Designing a minibinder against the BTB domain of human BTB/POZ domain-containing protein 8

The target is the BTB domain of human BTB/POZ domain-containing protein 8.

Target sequence: TDVTFSVGCTLFKAHKAVLLARVPDFYFHTIGQTSNSLTNQEPIAVENVEALEFRTFLQIIYSSNRNIKN

Starting binder sequence: LSVEERKFIARLQFKLAINQFRSQGRDSSFNFEVEPSPGRVIRARIERKNGRFNLVARLIDKRSGDVIEVVLRDVEPQEALNAFYRLVDQ

Backbone model:
């Protein structure tokens, strides 16, 4: 993993390449606004979203290996 | 992805975009596109204006070209969310 998100008191680790491929608007609104540092030590705050919602979001994104056509 | 999973992703992405606008202190706009079910796409433009929102969203059936359009002006964030959610549920 190369990016960490902070949602409430919960941390979520993910991969930039997966997020860019599958949810590019989310990628650019969060990761695209930070420096292009290679470090993953500073979490990106995601506000006004419940941790359970964000967990489900990531689970769905990671359940597919390719762009969704159908 | 199941239809239910696609709809969840569409709803959450829109919610996250609206939340980003709420944290800003100035007027801005962006375009938004999701596919809540196979062959159907929602294209939306969201503008923040004087702390309130304008939304133009279209649900497009790629096979037929049929379009359902929602236009909201000068609404609170929750009203824009609810309208988008109803469009996803079409």
């Amino acid at each position: 993993t190369d990016v960490t998100f902070s949602v409430g008191c919960t941390l979520f680790k993910a991969h930039k390449a997966v997020l860019l491929a599958r949810v590019p608007d989310f990628y650019f609104h969060t990761i695209g606004q930070t420096s292009n540092s290679l470090t993953n030590q500073e979490p990106i705050a995601v506000e006004n979203v419940e941790a359970l919602e964000f967990r489900t979001f990531l689970q769905i994104i990671y359940s597919s290996n390719r762009n969704i056509k159908n | 992805l199941s239809v239910e999973e696609r709809k969840f992703i569409a709803r959450l992405q829109f919610k996250l975009a609206i939340n980003q606008f709420r944290s800003q202190g100035r007027d801005s706009s962006f375009n938004f596109e999701v596919e809540p079910s196979p062959g159907r796409v929602i294209r939306a433009r969201i503008e923040r204006k004087n702390g309130r929102f304008n939304l133009v969203a279209r649900l497009i059936d790629k096979r037929s070209g049929d379009v359902i359009e929602v236009v909201l002006r000068d609404v609170e964030p929750q009203e824009a969310l609810n309208a988008f959610y109803r469009l996803v549920d079409q």

All structures and binding changes here come from a model's prediction of each variant's interface, and none is measured.

Step 1. Problem: Ile9, in the binder's first helix, rests against target Phe57 and Ile60. What does p.Ile9Met do? Solution: The substitution is predicted to stabilize the complex, and this variant becomes the working design. Met9 keeps both contacts and also reaches target Ile61. Its longer, unbranched side chain probably extends further into this hydrophobic patch.

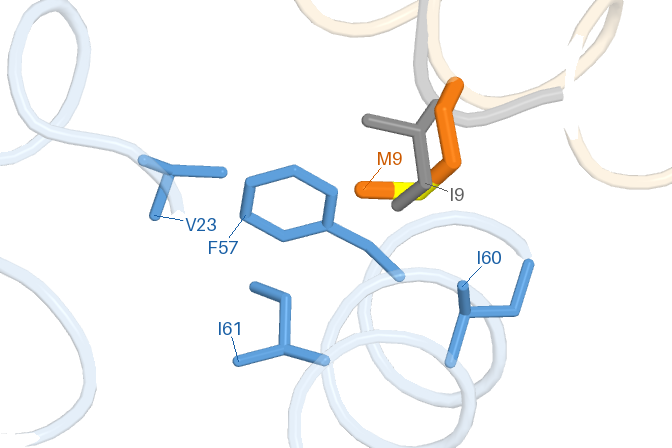
Binder p.Ile9Met is shown with target Val23, Phe57, Ile60 and Ile61, with the old side chain gray, the new one orange and target residues blue. Throughout, dashed lines are the polar contacts of just the one model drawn; some don't hold up in repeat predictions, and the text doesn't count them.

Step 2. Problem: The neighboring binder residue, Phe8, lies across target Glu53, Thr56, Phe57 and Ile60. How does p.Phe8Val fare? Solution: It is predicted to destabilize the complex greatly, so Phe8 stays. The variant cannot be placed reliably on the target, leaving no new contacts to inspect. Valine is hydrophobic, but probably too short to cover the same surface as the ring.

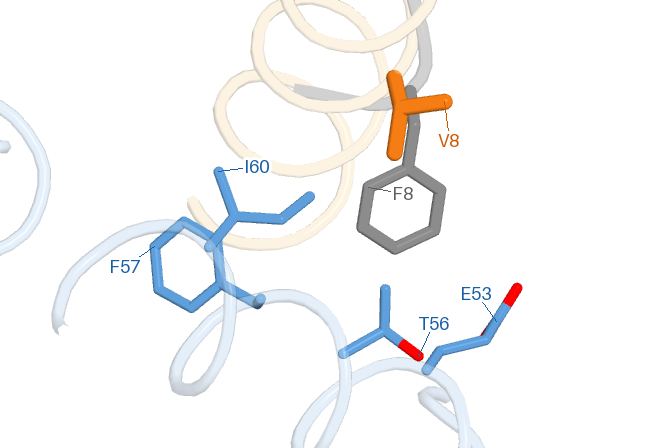
Binder p.Phe8Val is shown with target Glu53, Thr56, Phe57 and Ile60.

Step 3. Problem: Leu1, in the loop that begins the binder, touches target Ile60. What follows from p.Leu1Phe? Solution: The complex is predicted to be destabilized, and Leu1 is kept. Phe1 touches the same Ile60 and finds no other partner, so the contacts do not explain the loss.

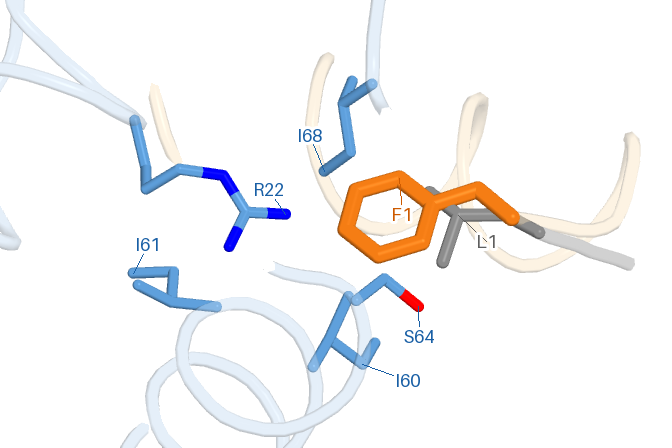
Binder p.Leu1Phe appears with target Arg22, Ile60, Ile61, Ser64 and Ile68.

Step 4. Problem: Binder Phe8 covers target Glu53, Thr56, Phe57 and Ile60. Further along the binder helix, Gln20 leans on target His29 and hydrogen-bonds to its backbone. What happens with p.Phe8Leu and p.Gln20Thr together? Solution: The pair is predicted to destabilize the complex, and neither is retained. The modelled arrangement is too uncertain to assign contacts. Both side chains shrink and may fall short of their partners, but their effects cannot be separated.

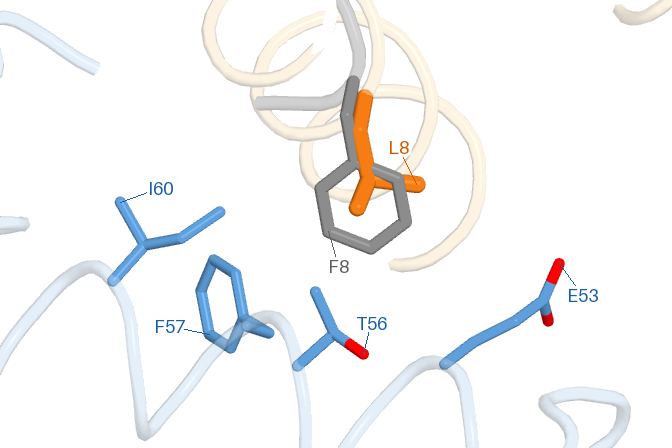
Binder p.Phe8Leu is drawn with target Glu53, Thr56, Phe57 and Ile60.

Step 5. Problem: Gln24, late in the binder's first helix, only grazes target Gln33. What is the effect of p.Gln24Leu? Solution: Predicted stability is about the same, and the working design keeps Gln24. Leu24 makes fuller contact with target Gln33, but laying a hydrocarbon against this polar side chain seems to add little.

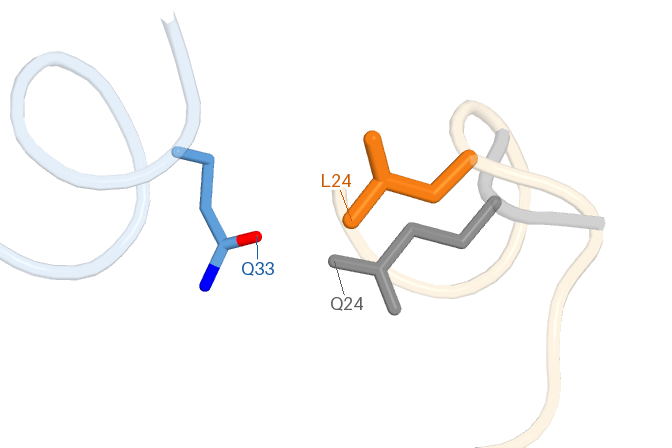
Binder p.Gln24Leu is shown with target Gln33, with the old binder laid onto the new pose.

Step 6. Problem: Leu12 in the binder helix contacts target Glu53 and Phe57, while Phe32 in the binder's first strand brushes target Asp25. How do p.Leu12Met and p.Phe32Leu fare together? Solution: They are predicted to stabilize the complex, and both join the working design. Met12 adds target Val49 and Phe54 to the earlier partners, Leu32 settles against target Asp25, and binder Leu16 now also meets target Phe54. Fuller hydrophobic packing is a plausible reason, though neither substitution can be credited alone.

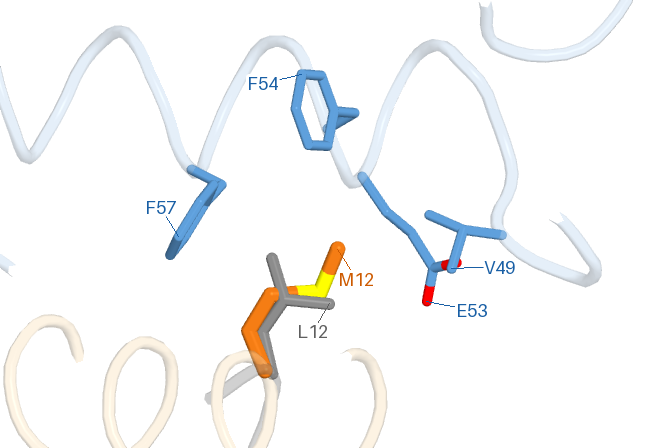
Binder p.Leu12Met appears with target Val49, Glu53, Phe54 and Phe57.

Step 7. Problem: Binder Gln20 now makes only glancing contact with target His29, Thr30 and Ala45. What does p.Gln20Met bring? Solution: It is predicted to leave stability essentially unchanged and is not carried forward. Met20 lies against target His29 and Thr30, but binder Asn19 loses its hydrogen bond to the backbone of target Glu47. The gain and the loss may cancel.

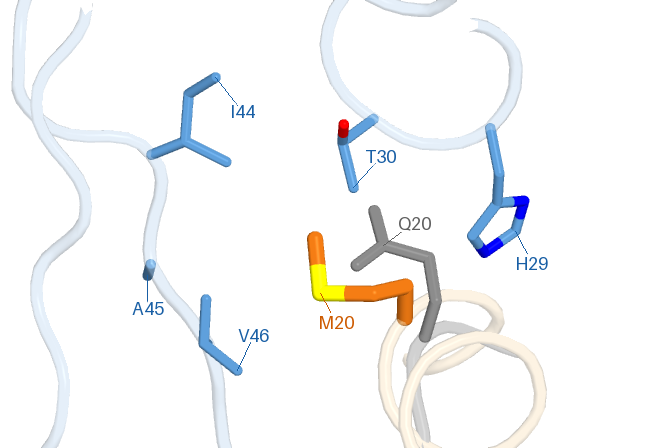
Binder p.Gln20Met is shown with target His29, Thr30, Ile44, Ala45 and Val46.

Step 8. Problem: Leu16, in the middle of the binder helix, sits among target Phe26, Val49, Phe54 and Phe57. How does the complex respond to p.Leu16Ile? Solution: Little change in stability is predicted, so Leu16 remains. Ile16 trades target Val49 for Val46. Binder Met9 gains target Ile68 and binder Lys15 gains target Val49, while binder Met12 loses target Val49 and Phe54. The pocket appears to accept a side chain of equal size by redistributing contacts.

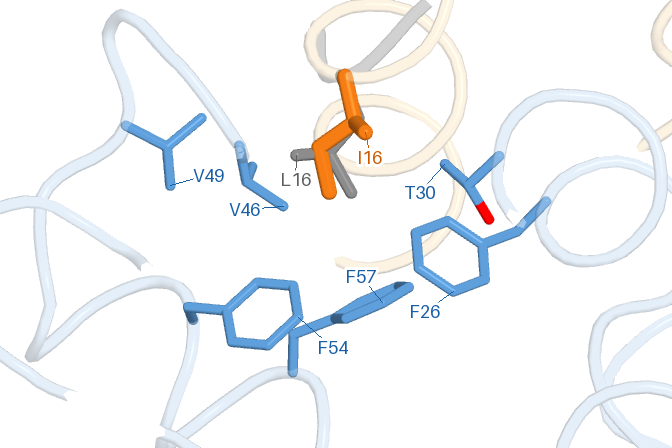
Binder p.Leu16Ile is drawn with target Phe26, Thr30, Val46, Val49, Phe54 and Phe57.

Step 9. Problem: Binder Phe8 now contacts target Thr56, Phe57 and Ile60, and binder Leu16 contacts target Phe26, Val49, Phe54 and Phe57. What results from p.Phe8Lys with p.Leu16Phe? Solution: A large destabilization is predicted, and both are dropped. Lys8 retains only target Ile60, whereas Phe16 keeps leucine's partners. Binder Phe30 gains target Asp25, but binder Met12 loses target Val49 and Phe54, and binder Asn19 loses its bond to target Glu47. The missing ring at position 8, crowding at position 16, or both could be responsible.

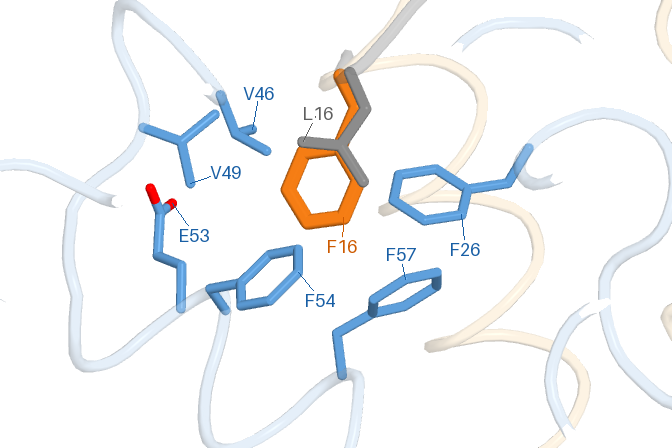
Binder p.Leu16Phe appears with target Phe26, Val46, Val49, Glu53, Phe54 and Phe57.

Step 10. Problem: With binder Phe8 on target Thr56, Phe57 and Ile60, and binder Leu32 on target Asp25, what do p.Phe8Asp and p.Leu32Phe do together? Solution: They are predicted to destabilize the complex severely, and the working design stands. No dependable binding arrangement emerges. A short, charged aspartate is likely a poor match for a largely nonpolar surface, although the return to Phe32 may also contribute.

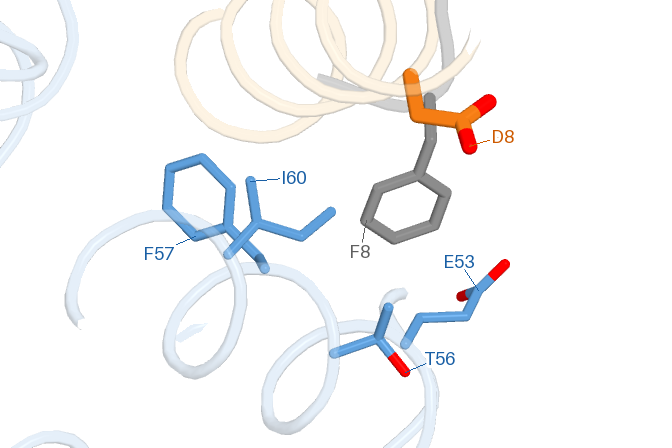
Binder p.Phe8Asp is shown with target Glu53, Thr56, Phe57 and Ile60.

Step 11. Problem: Phe30, in the binder's first strand, rests on target His29. What is the effect of p.Phe30Met? Solution: This substitution is predicted to stabilize the complex and enters the working design. Met30 keeps target His29 and adds Asp25. A flexible chain may follow the surface of this target helix more closely than a rigid ring can.

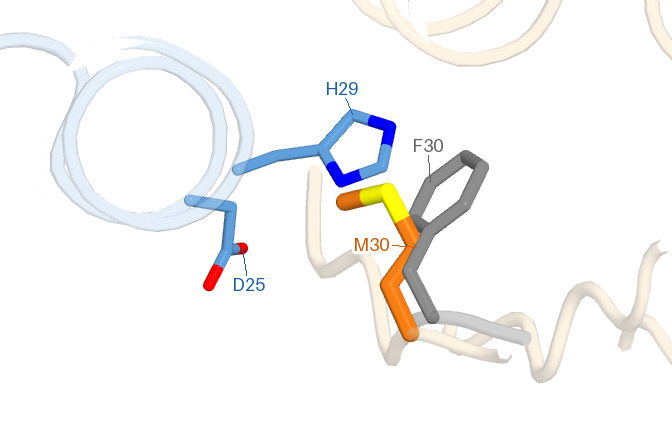
Binder p.Phe30Met is drawn with target Asp25 and His29.

Step 12. Problem: Binder Leu16 now touches target Phe26, Phe54 and Phe57. What does p.Leu16Phe do by itself? Solution: The complex is predicted to be strongly destabilized, so Leu16 stays. Phe16 adds target Val46 and Val49, yet binder Met12 loses target Val49 and Phe54, and binder Gln13 loses target Val23. The larger ring probably gains its contacts at the expense of its neighbors' fit.

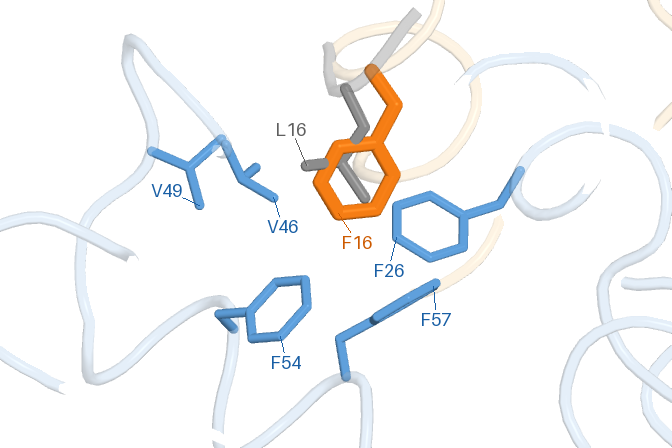
Binder p.Leu16Phe is shown with target Phe26, Val46, Val49, Phe54 and Phe57.

Step 13. Problem: Binder Phe8 still covers target Thr56, Phe57 and Ile60. How does p.Phe8Val fare now that the binder carries Met12, Met30 and Leu32? Solution: Once again it is predicted to destabilize the complex greatly and is set aside. Val8 reaches only target Ile60. This supports the idea that the ring's breadth matters, even with better packing elsewhere.

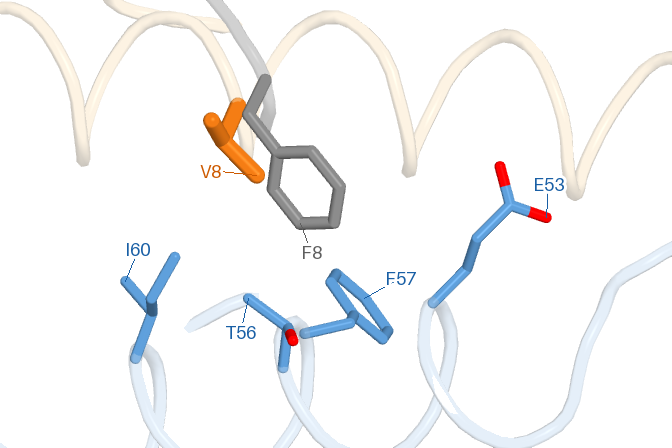
Binder p.Phe8Val appears with target Glu53, Thr56, Phe57 and Ile60.

Step 14. Problem: Binder Met12 lies among target Val49, Glu53, Phe54 and Phe57. What follows from p.Met12Asn? Solution: The prediction is a sharply destabilized complex, and Met12 is retained. Asn12 only skims target Glu53 and Phe57, although binder Leu16 picks up target Val49. A short polar amide probably leaves this mostly hydrophobic space underfilled.

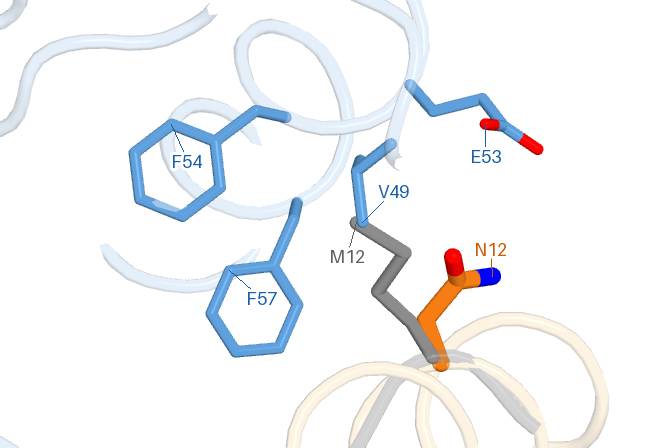
Binder p.Met12Asn is drawn with target Val49, Glu53, Phe54 and Phe57.

Step 15. Problem: Glu5, early in the binder helix, touches target Ile60. What does the charge reversal p.Glu5Lys do? Solution: It is predicted to be roughly neutral for stability, and Glu5 stays. Lys5 touches the same residue. The contact probably uses the hydrocarbon stretch that both side chains share, so the sign of the charge matters little.

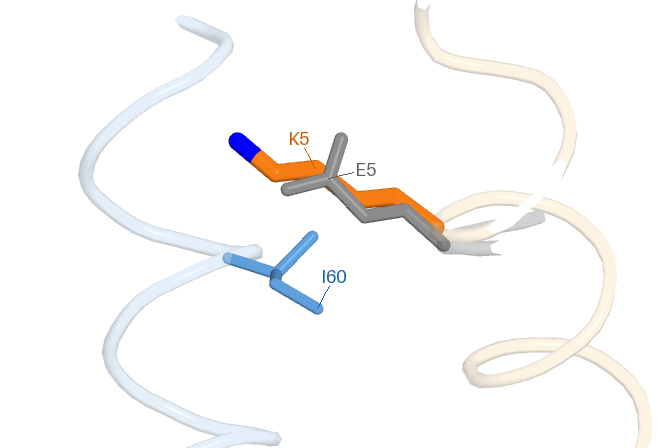
Binder p.Glu5Lys is shown with target Ile60.

Step 16. Problem: Binder Leu16 meets target Phe26, Phe54 and Phe57, and binder Gln20 meets target His29 and Thr30. What happens with p.Leu16Trp and p.Gln20Tyr? Solution: Together they are predicted to destabilize the complex heavily, and neither is kept. Trp16 contacts target Asp25, Phe26, His29 and Thr30, leaving Phe54 and Phe57. Tyr20 touches target His29 and Gln33, hydrogen-bonding to the latter. Binder Met12 and Gln13 lose the same contacts as in step 12, which suggests excess bulk at position 16 again, though Tyr20 may share the blame.

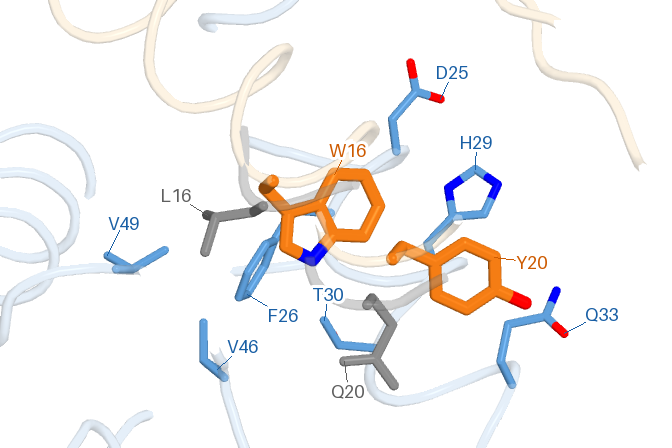
Binder p.Leu16Trp and p.Gln20Tyr appear with target Asp25, Phe26, His29, Thr30, Gln33, Val46 and Val49.

Step 17. Problem: Binder Met30 lies against target Asp25 and His29. How does p.Met30Lys fare? Solution: It is predicted to destabilize the complex, so Met30 remains. Lys30 scarcely reaches either partner and shows no salt bridge to the aspartate. Binder Leu16 loses target Phe54, binder Phe21 loses target His29, and the backbone of binder Glu33 loses its hydrogen bond to target Asp25. Close packing seems to count for more here than an opposite charge.

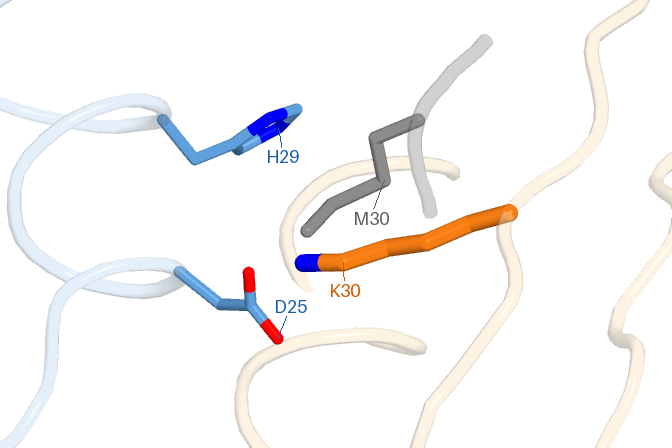
Binder p.Met30Lys is drawn with target Asp25 and His29.

The best design overall is the working design from step 11, carrying p.Ile9Met, p.Leu12Met, p.Phe30Met and p.Phe32Leu. Its complex is predicted to be far more stable than the starting one, and its interface is modelled with confidence.

Final binder sequence: LSVEERKFMARMQFKLAINQFRSQGRDSSMNLEVEPSPGRVIRARIERKNGRFNLVARLIDKRSGDVIEVVLRDVEPQEALNAFYRLVDQ

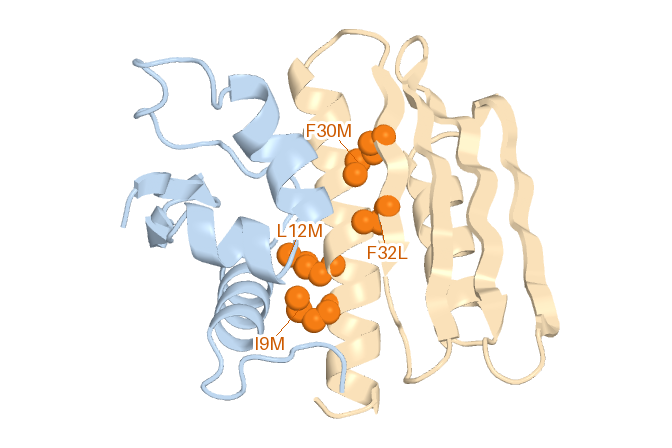
The whole final complex has the target in pale blue, the binder in pale orange and the side chains that differ from the start as orange spheres.

Against this target, the predictions favor a binder helix whose positions 8, 9, 12 and 16 cover the hydrophobic surface around target Phe57. They favor a broad aromatic ring at position 8, and long, flexible methionines at position 9, reaching target Ile61, and position 12, reaching target Val49 and Phe54, although the gain with Met12 comes together with Leu32. Position 16 suits a medium aliphatic residue, either leucine or isoleucine.

Around this core, the final model has a salt bridge from binder Lys15 to target Glu53 and hydrogen bonds from binder Asn19 to the backbone of target Glu47 and Asn48, though neither binder position is varied. On the binder strand, nonpolar Met30 lies against target Asp25 and His29, and Leu32 also meets that aspartate.

The predictions argue against small or charged residues at binder position 8, a short polar residue at 12, aromatic bulk at 16, lysine at 30 and phenylalanine at 1. The single substitutions tried at positions 5, 20 and 24 make little predicted difference.